# A nanobody against a Variovorax monooxygenase

The starting design was a nanobody that sat with its CDR2 loop against a strand of its target, the antibiotic biosynthesis monooxygenase from Variovorax sp. OV329. All structures and outcomes here were computed, and none has been tested experimentally. Residues are numbered sequentially along each chain, not by an antibody scheme.

Target: MTPILRTWTFWIHTHLREECRVHLEATKLPELRAQPGNSRAAAVFRELEDGTTEVVVMSVWDSMASIEAFTGKAPLTPTIDPQDRPKLFDHEPQVRHYPMRTLDDVPADLLREISP

Starting nanobody: EVQLQESGGGLVQAGGSLRLSCAASGSVSSLNVRGWYRQAPGKQREVVAVISSIGNELYVDSVKGRFTISRDNAKNTVYLQMNSLKPEDTAVYYCNVKDRLRRPREEWGKGTLVTVSS

Structure prediction before any mutation:
């Protein structure tokens, strides 16, 4: 069984960074961790020189089947609450999935991002 | 590989207007941010304006209300309309693309000089 790393990236104005972090930790990340087949969920932040902050929401799942049970028929489509949409400077149109086989199959810089 | 070419710089009197253009050649993904940065003598390069793939704009405070960024995706070109120019806007202006999906992740133009005389 090969774990799946699921990522979605969006960008916000940097002045919203702390609000975003608190919101994700209080709502989205616990929701992900509660799902059958999820083993980890985290968000990472990187400030950019243009006044925006990049946010990557990451979750680790035991299978694509577990992801599909969570998302339904559209596993690549991110769910964006209407209240949150005006706060996004930009976002990836789709979620990404990466099969995780061993530490040797995952780039070293990505491993540091998902290993709290 | 993406190459960027700025045009439209020059000498203008204070209160005047200029329109900068930045044409991109090569393949840029659908998820990219285009921008204008400037560098005055003796200062660090600073963001002036950026426009996201979904059309959201961000401006440095000193140019809000005077400068407008826009993009024409069919021509793969970004513009900076600069109105009510001030001597402190004098700088080399660089266009930039940040590609979120494909490498190279970032490319810069060579710059175009804008000089605003009092």
């Amino acid at each position: 069984m090969t774990p799946i790393l699921r990522t979605w990236t969006f960008w916000i104005h940097t002045h919203l960074r702390e609000e975003c972090r608190v919101h994700l930790e209080a709502t989205k990340l616990p929701e992900l961790r509660a799902q059958p087949g999820n083993s980890r969920a985290a968000a990472v932040f990187r400030e950019l020189e243009d006044g925006t902050t990049e946010v990557v929401v990451m979750s680790v799942w035991d299978s694509m089947a577990s992801i599909e049970a969570f998302t339904g028929k559209a596993p690549l489509t991110p769910t964006i609450d209407p209240q949150d949409r005006p706060k996004l400077f930009d976002h990836e149109p789709q979620v990404r999935h990466y099969p995780m086989r061993t530490l040797d199959d995952v780039p070293a810089d990505l491993l540091r991002e998902i290993s709290p | 590989e993406v190459q960027l070419q700025e045009s439209g710089g020059g000498l203008v009197q204070a209160g005047g207007s200029l329109r900068l253009s930045c044409a991109a050649s090569g393949s840029v993904s659908s998820l990219n941010v285009r921008g204008w940065y400037r560098q005055a003598p003796g200062k660090q390069r600073e963001v002036v304006a950026v426009i996201s793939s979904i059309g959201n704009e961000l401006y440095v405070d000193s140019v809000k209300g005077r400068f407008t960024i826009s993009r024409d995706n069919a021509k793969n070109t970004v513009y900076l309309q600069m109105n009510s120019l001030k001597p402190e806007d004098t700088a080399v202006y660089y266009c930039n693309v940040k590609d979120r999906l494909r490498r190279p992740r970032e490319e810069w133009g060579k710059g175009t000089l804008v000089t605003v005389s009092s």

In CDR2, Ser52, Ser53 and Asn56 hydrogen-bonded to the target stretch from Leu88 to Asp90. In CDR1, Leu31 rested on the target's Trp11 and Val33 on its Phe89. CDR3 reached target Trp11 through Arg100 and formed a salt bridge from Lys98 to target Glu49, while the framework leaned on target Glu49 and Asp50. Each candidate was built on the best design so far and compared with it.

## CDR2 and the target's Leu88 to Asp90

We began with N56Y, which was predicted to bind worse. Asn56 had hydrogen-bonded to the backbone of target Leu88 and Phe89, and with tyrosine no reliable pose emerged. A rigid ring may be unable to bring a donor to that backbone.

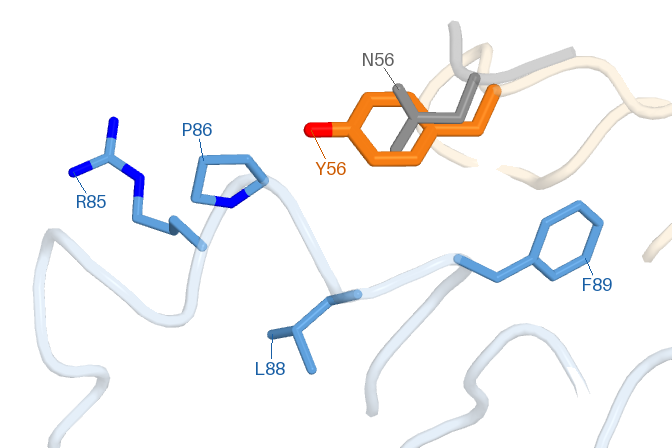
N56Y near target Leu88 and Phe89, with the old side chain gray, the new one orange and target residues blue. Each close-up shows one of several predicted models, with close polar atoms joined by dashes; a bond that most other predictions lack is treated as absent in the text.

With S52H, the modelled interface deteriorated. Ser52 had nestled against target Phe89 and Asp90, bonding to the Phe89 backbone. The histidine variant could not be placed confidently, perhaps because the space was too tight for a ring.

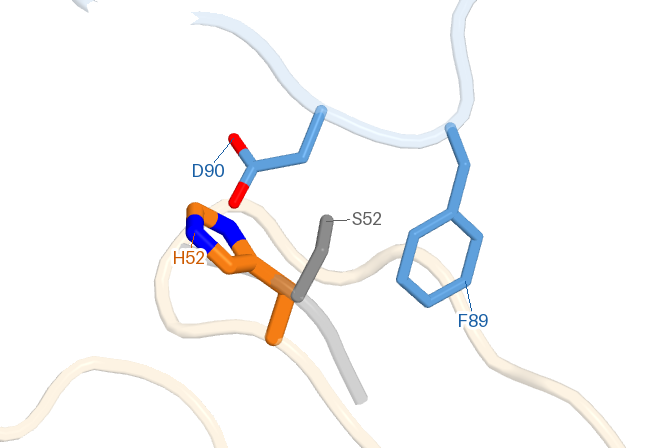
S52H beside target Phe89 and Asp90.

Next door, S53K lowered predicted affinity. Ser53 had held target Asp90 through both its backbone and its hydroxyl. Lysine might seem a natural partner for aspartate, but the pose became uncertain, suggesting that a short hydrogen bond mattered more than opposite charge.

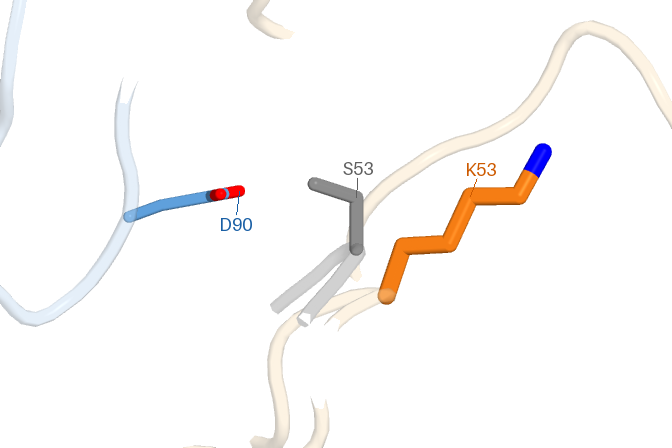
S53K beside target Asp90.

S52Y was predicted to be deleterious. The serine's bond to target Phe89 gave way to an unsettled complex. Tyrosine keeps a hydroxyl, but probably holds it much too far out.

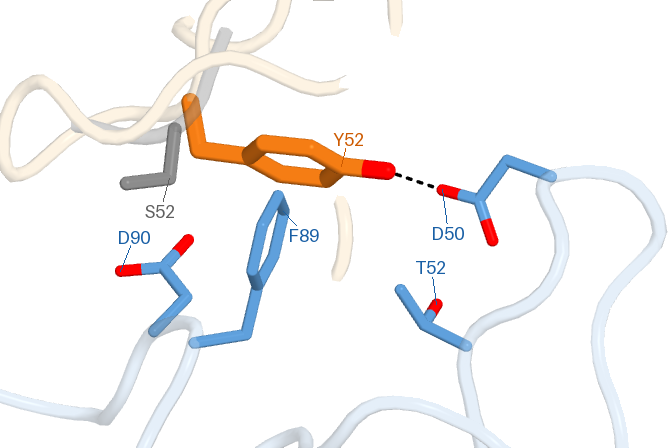
S52Y among target Asp50, Thr52, Phe89 and Asp90.

The pair S52D and S53G was predicted to bind worse, and yielded no dependable pose. It removed both hydroxyls and introduced an acid near target Asp90. Either change could have been responsible.

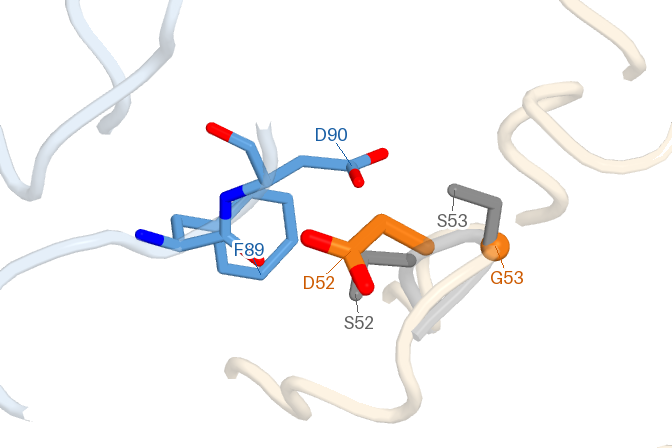
S52D and S53G near target Phe89 and Asp90, with the variant laid onto the earlier pose.

## CDR3 and the flank of CDR2

Combining L58W with R100M reduced predicted affinity. Leu58 had lain against target His13 and Gly51, and Arg100 against target Trp11. Both replacements could in principle pack well, but the complex was too uncertain to show which was at fault.

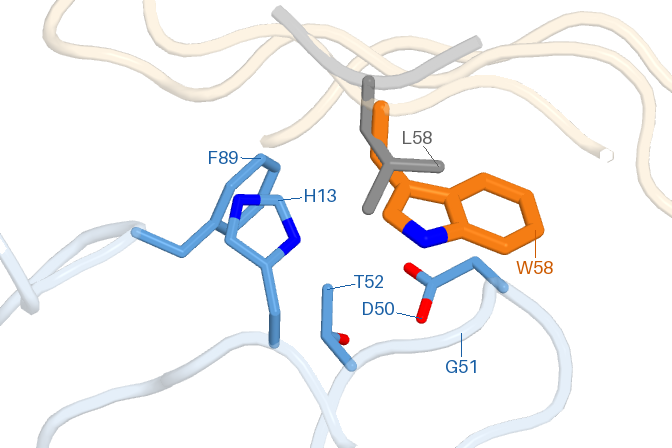
L58W near target His13, Gly51 and Phe89.

With R102G, in CDR3, the modelled interface improved, and this became the best design so far. Arg102 had made no lasting contact, and glycine only grazed target Arg46, Leu48 and Glu54. Removing a long, charged side chain near the target's Arg46 may have let the loop settle. In this design, the binder's Leu101 lay on target Trp11 and Phe89.

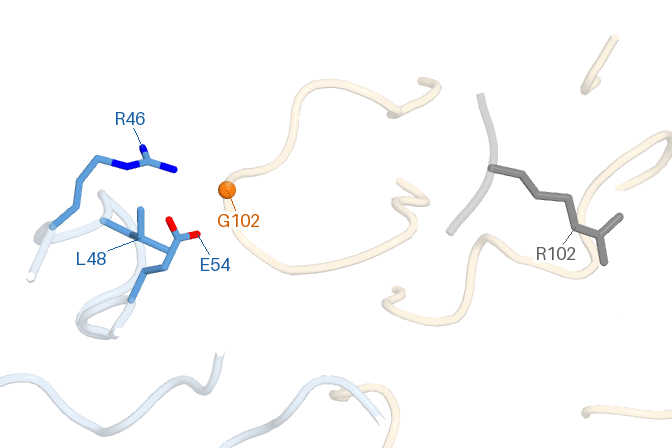
R102G near target Arg46, Leu48 and Glu54, with the old binder laid onto the new pose.

On that background, S53D with R103N was predicted to bind worse. Asp53 kept the backbone bond to target Asp90 but lost the side-chain bond, leaving two acids close together. Asn103 also gave up the arginine's faint contact with target Glu54, so the blame could not be divided.

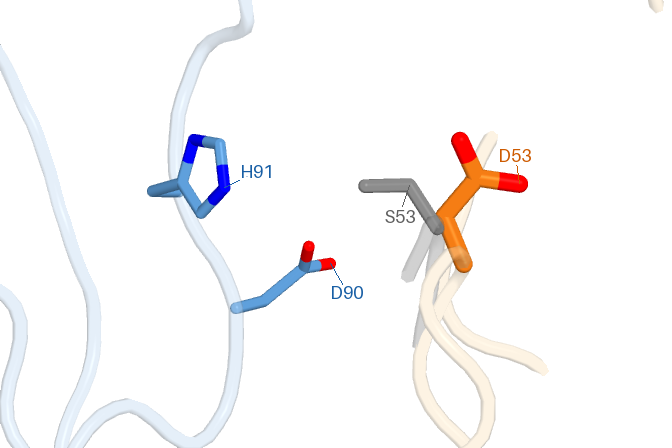
S53D beside target Asp90 and His91.

## Along the CDR2 loop

Predicted affinity fell sharply with I54S and N56Q. Ile54 had covered target Phe89, Asp90 and His91, while Asn56 bonded to the target backbone. Losing hydrophobic cover or displacing the amide could each explain why no clear pose remained.

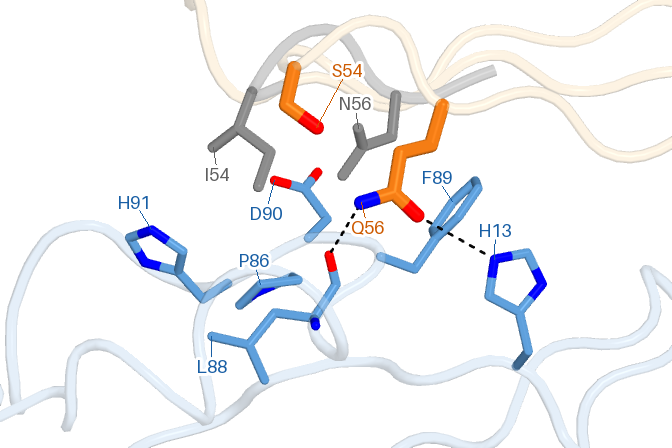
I54S and N56Q along target Leu88 to His91.

N56R alone was predicted to be neutral and was not kept. Arginine preserved the bond to the target's Leu88 backbone, traded the Phe89 bond for one to Pro86, and packed against Pro86 and Phe89. The position could therefore accept a large residue, apparently if it was a flexible donor that reached the backbone.

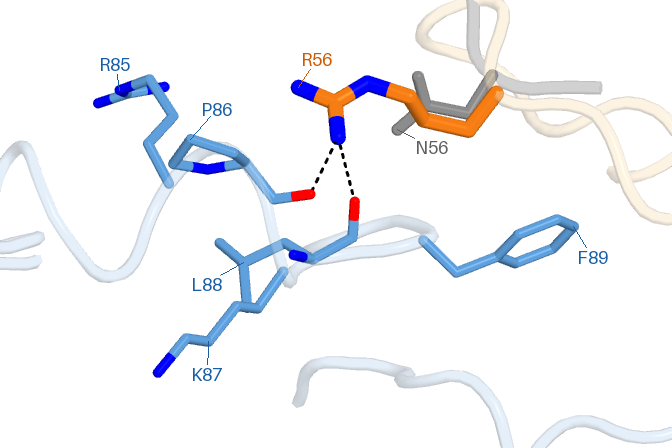
N56R along target Arg85 to Phe89.

When S52H was paired with I54L, the modelled interface deteriorated greatly. Their contacts around target Phe89 and Asp90 could no longer be established. Histidine had already fared poorly alone, so this said little about leucine.

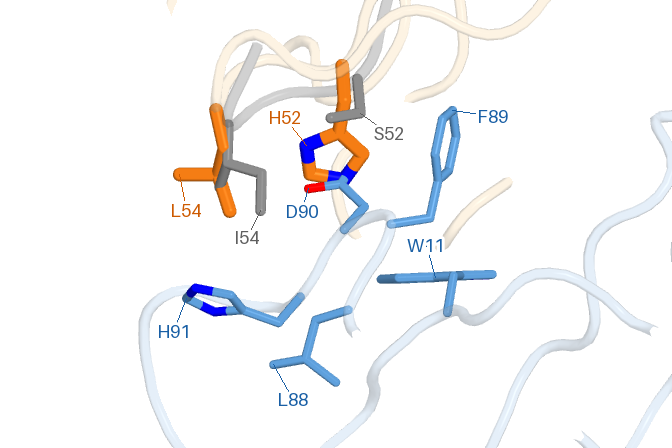
S52H and I54L near target Phe89, Asp90 and His91, with the variant laid onto the earlier pose.

L58P was predicted to be strongly deleterious. Leu58 had been packing against target His13, Asp50 and Phe89, and proline left the pose in doubt. Lacking a backbone NH, it may have distorted the strand leaving CDR2.

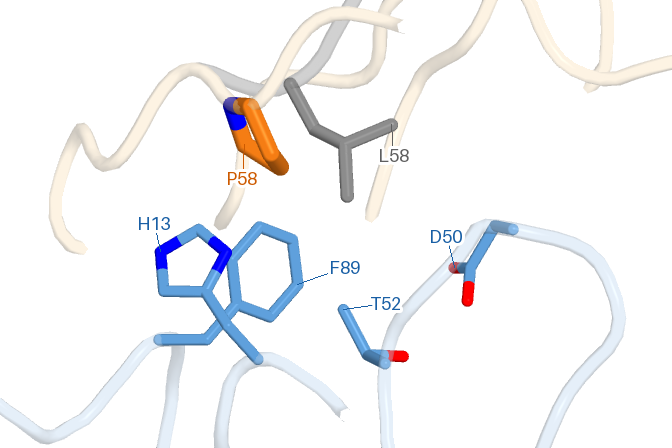
L58P near target His13, Asp50 and Phe89.

E57S left predicted affinity essentially unchanged and was set aside. Glu57 had only brushed target Phe89, and serine brushed it and target His13, as befits a position at the margin.

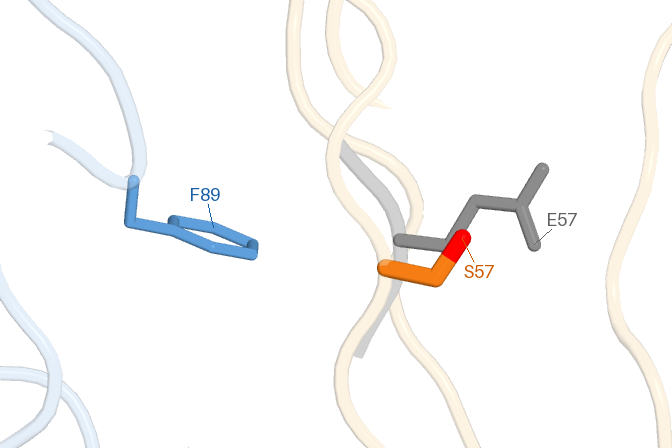
E57S near target Phe89.

## The CDR3 tip and the target's His13

G102F was predicted to bind worse. The light contacts with target Arg46, Leu48 and Glu54 gave way to a glancing one with target Arg96, to which the backbone of binder Leu101 now bonded. That bond was not enough. With glycine ahead of both arginine and phenylalanine, the loop seemed to favor flexibility or little bulk here.

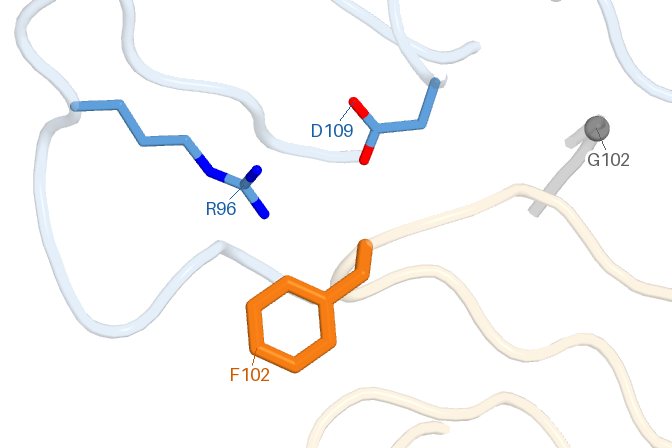
G102F with target Arg96 and Asp109, the old binder laid onto the new pose.

L58Q with L101G was predicted to bind better, and both were carried forward. Gln58 added a hydrogen bond to target His13, which leucine could not make, and packed against target Gly51 and Thr52. Gly101 surrendered the packing on target Trp11 and Phe89 and barely reached target Arg96, while binder Val50 gained contact with target Asp50. The new bond was a plausible benefit, but neither change was tried alone.

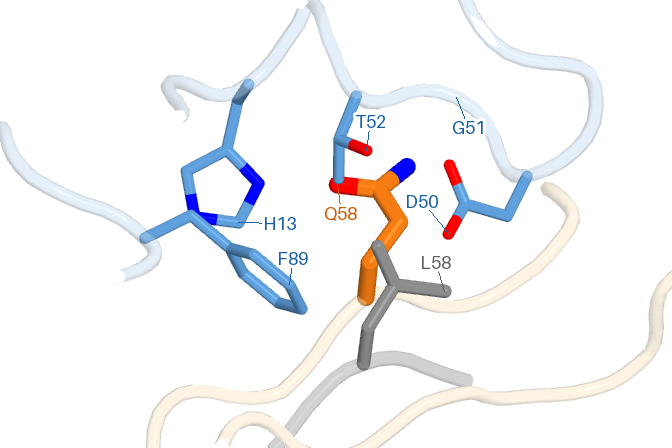
L58Q among target His13, Gly51, Thr52 and Phe89.

With E57D and G101S, predicted affinity was much lower. Position 57 still skimmed target His13 and Phe89, and position 101 still skimmed target Arg96. The contacts did not explain the loss.

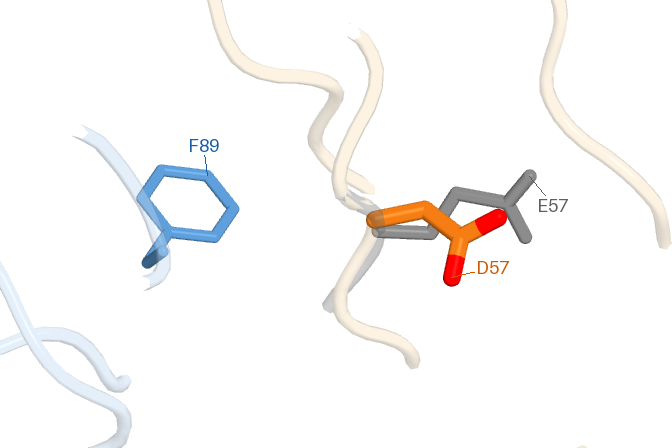
E57D near target Phe89.

## Around the target's Phe89

S52M with N56A was predicted to bind far worse. Neither new side chain could reproduce the hydrogen bonds to the backbone of target Leu88 and Phe89, which probably explains why the nanobody found no convincing placement.

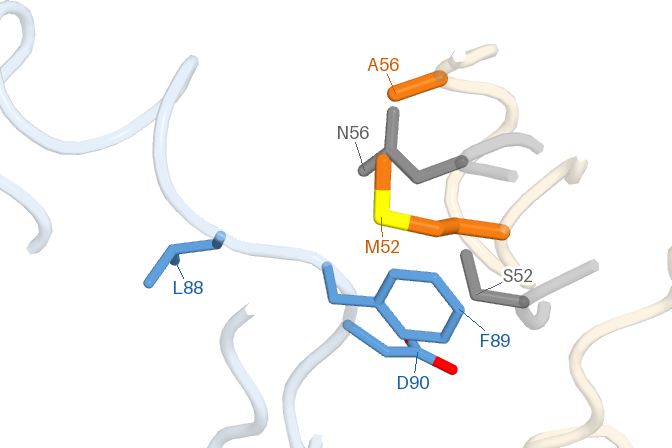
S52M and N56A beside target Leu88, Phe89 and Asp90.

In CDR1, V33F raised predicted affinity and joined the best design so far. Valine had reached only target Phe89, whereas phenylalanine spanned Trp11, Phe89 and Asp90. Binder Leu31 also gained target Asp90 and His91, and Gln58 gained Phe89. The ring appeared to fill space between two target aromatics and help its neighbors seat.

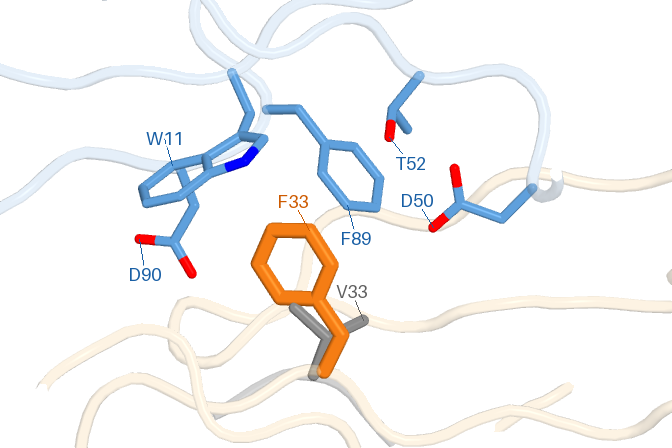
V33F among target Trp11, Phe89 and Asp90.

V50N with I51F made the modelled interface much worse. Asn50 kept target Phe89 but lost the valine's contact with target Asp50, and Phe51, like isoleucine, hardly met Phe89. The pose shifted, pulling binder Leu31 off target Trp11, Asp90 and His91. Either change may have disturbed how the loops were supported.

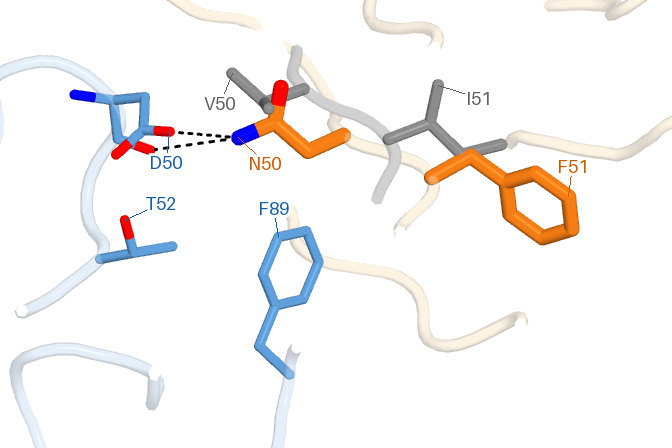
V50N and I51F near target Asp50, Thr52 and Phe89.

## What this target wants

The best design overall carried V33F, L58Q, L101G and R102G. It had a confidently modelled interface and was predicted to bind far better than the start.

Final nanobody: EVQLQESGGGLVQAGGSLRLSCAASGSVSSLNFRGWYRQAPGKQREVVAVISSIGNEQYVDSVKGRFTISRDNAKNTVYLQMNSLKPEDTAVYYCNVKDRGGRPREEWGKGTLVTVSS

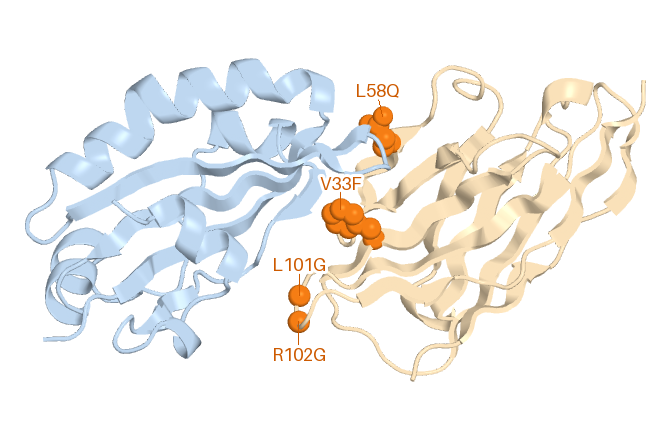
The final complex, with the target pale blue, the binder pale orange and side chains that differ from the start as orange spheres.

The predictions favored a polar grip on the target's Leu88 to Asp90. That meant serines at binder positions 52 and 53, and a donor able to reach the target backbone at 56, either asparagine or arginine. Beside this grip, they favored an aromatic ring at 33 against target Trp11 and Phe89, with Leu31, Val50 and Ile54 supplying nonpolar packing.

At the edges, they favored glycine at binder position 102 and, as a pair, glutamine at 58 bonding to target His13 and glycine at 101, whose backbone ultimately bonded to target Arg96. The changes to avoid, by these predictions, were rings at 52, lysine at 53, tyrosine at 56, proline at 58 and bulk at 102. Acids near target Asp90 also looked unpromising, though they were only tried alongside other changes.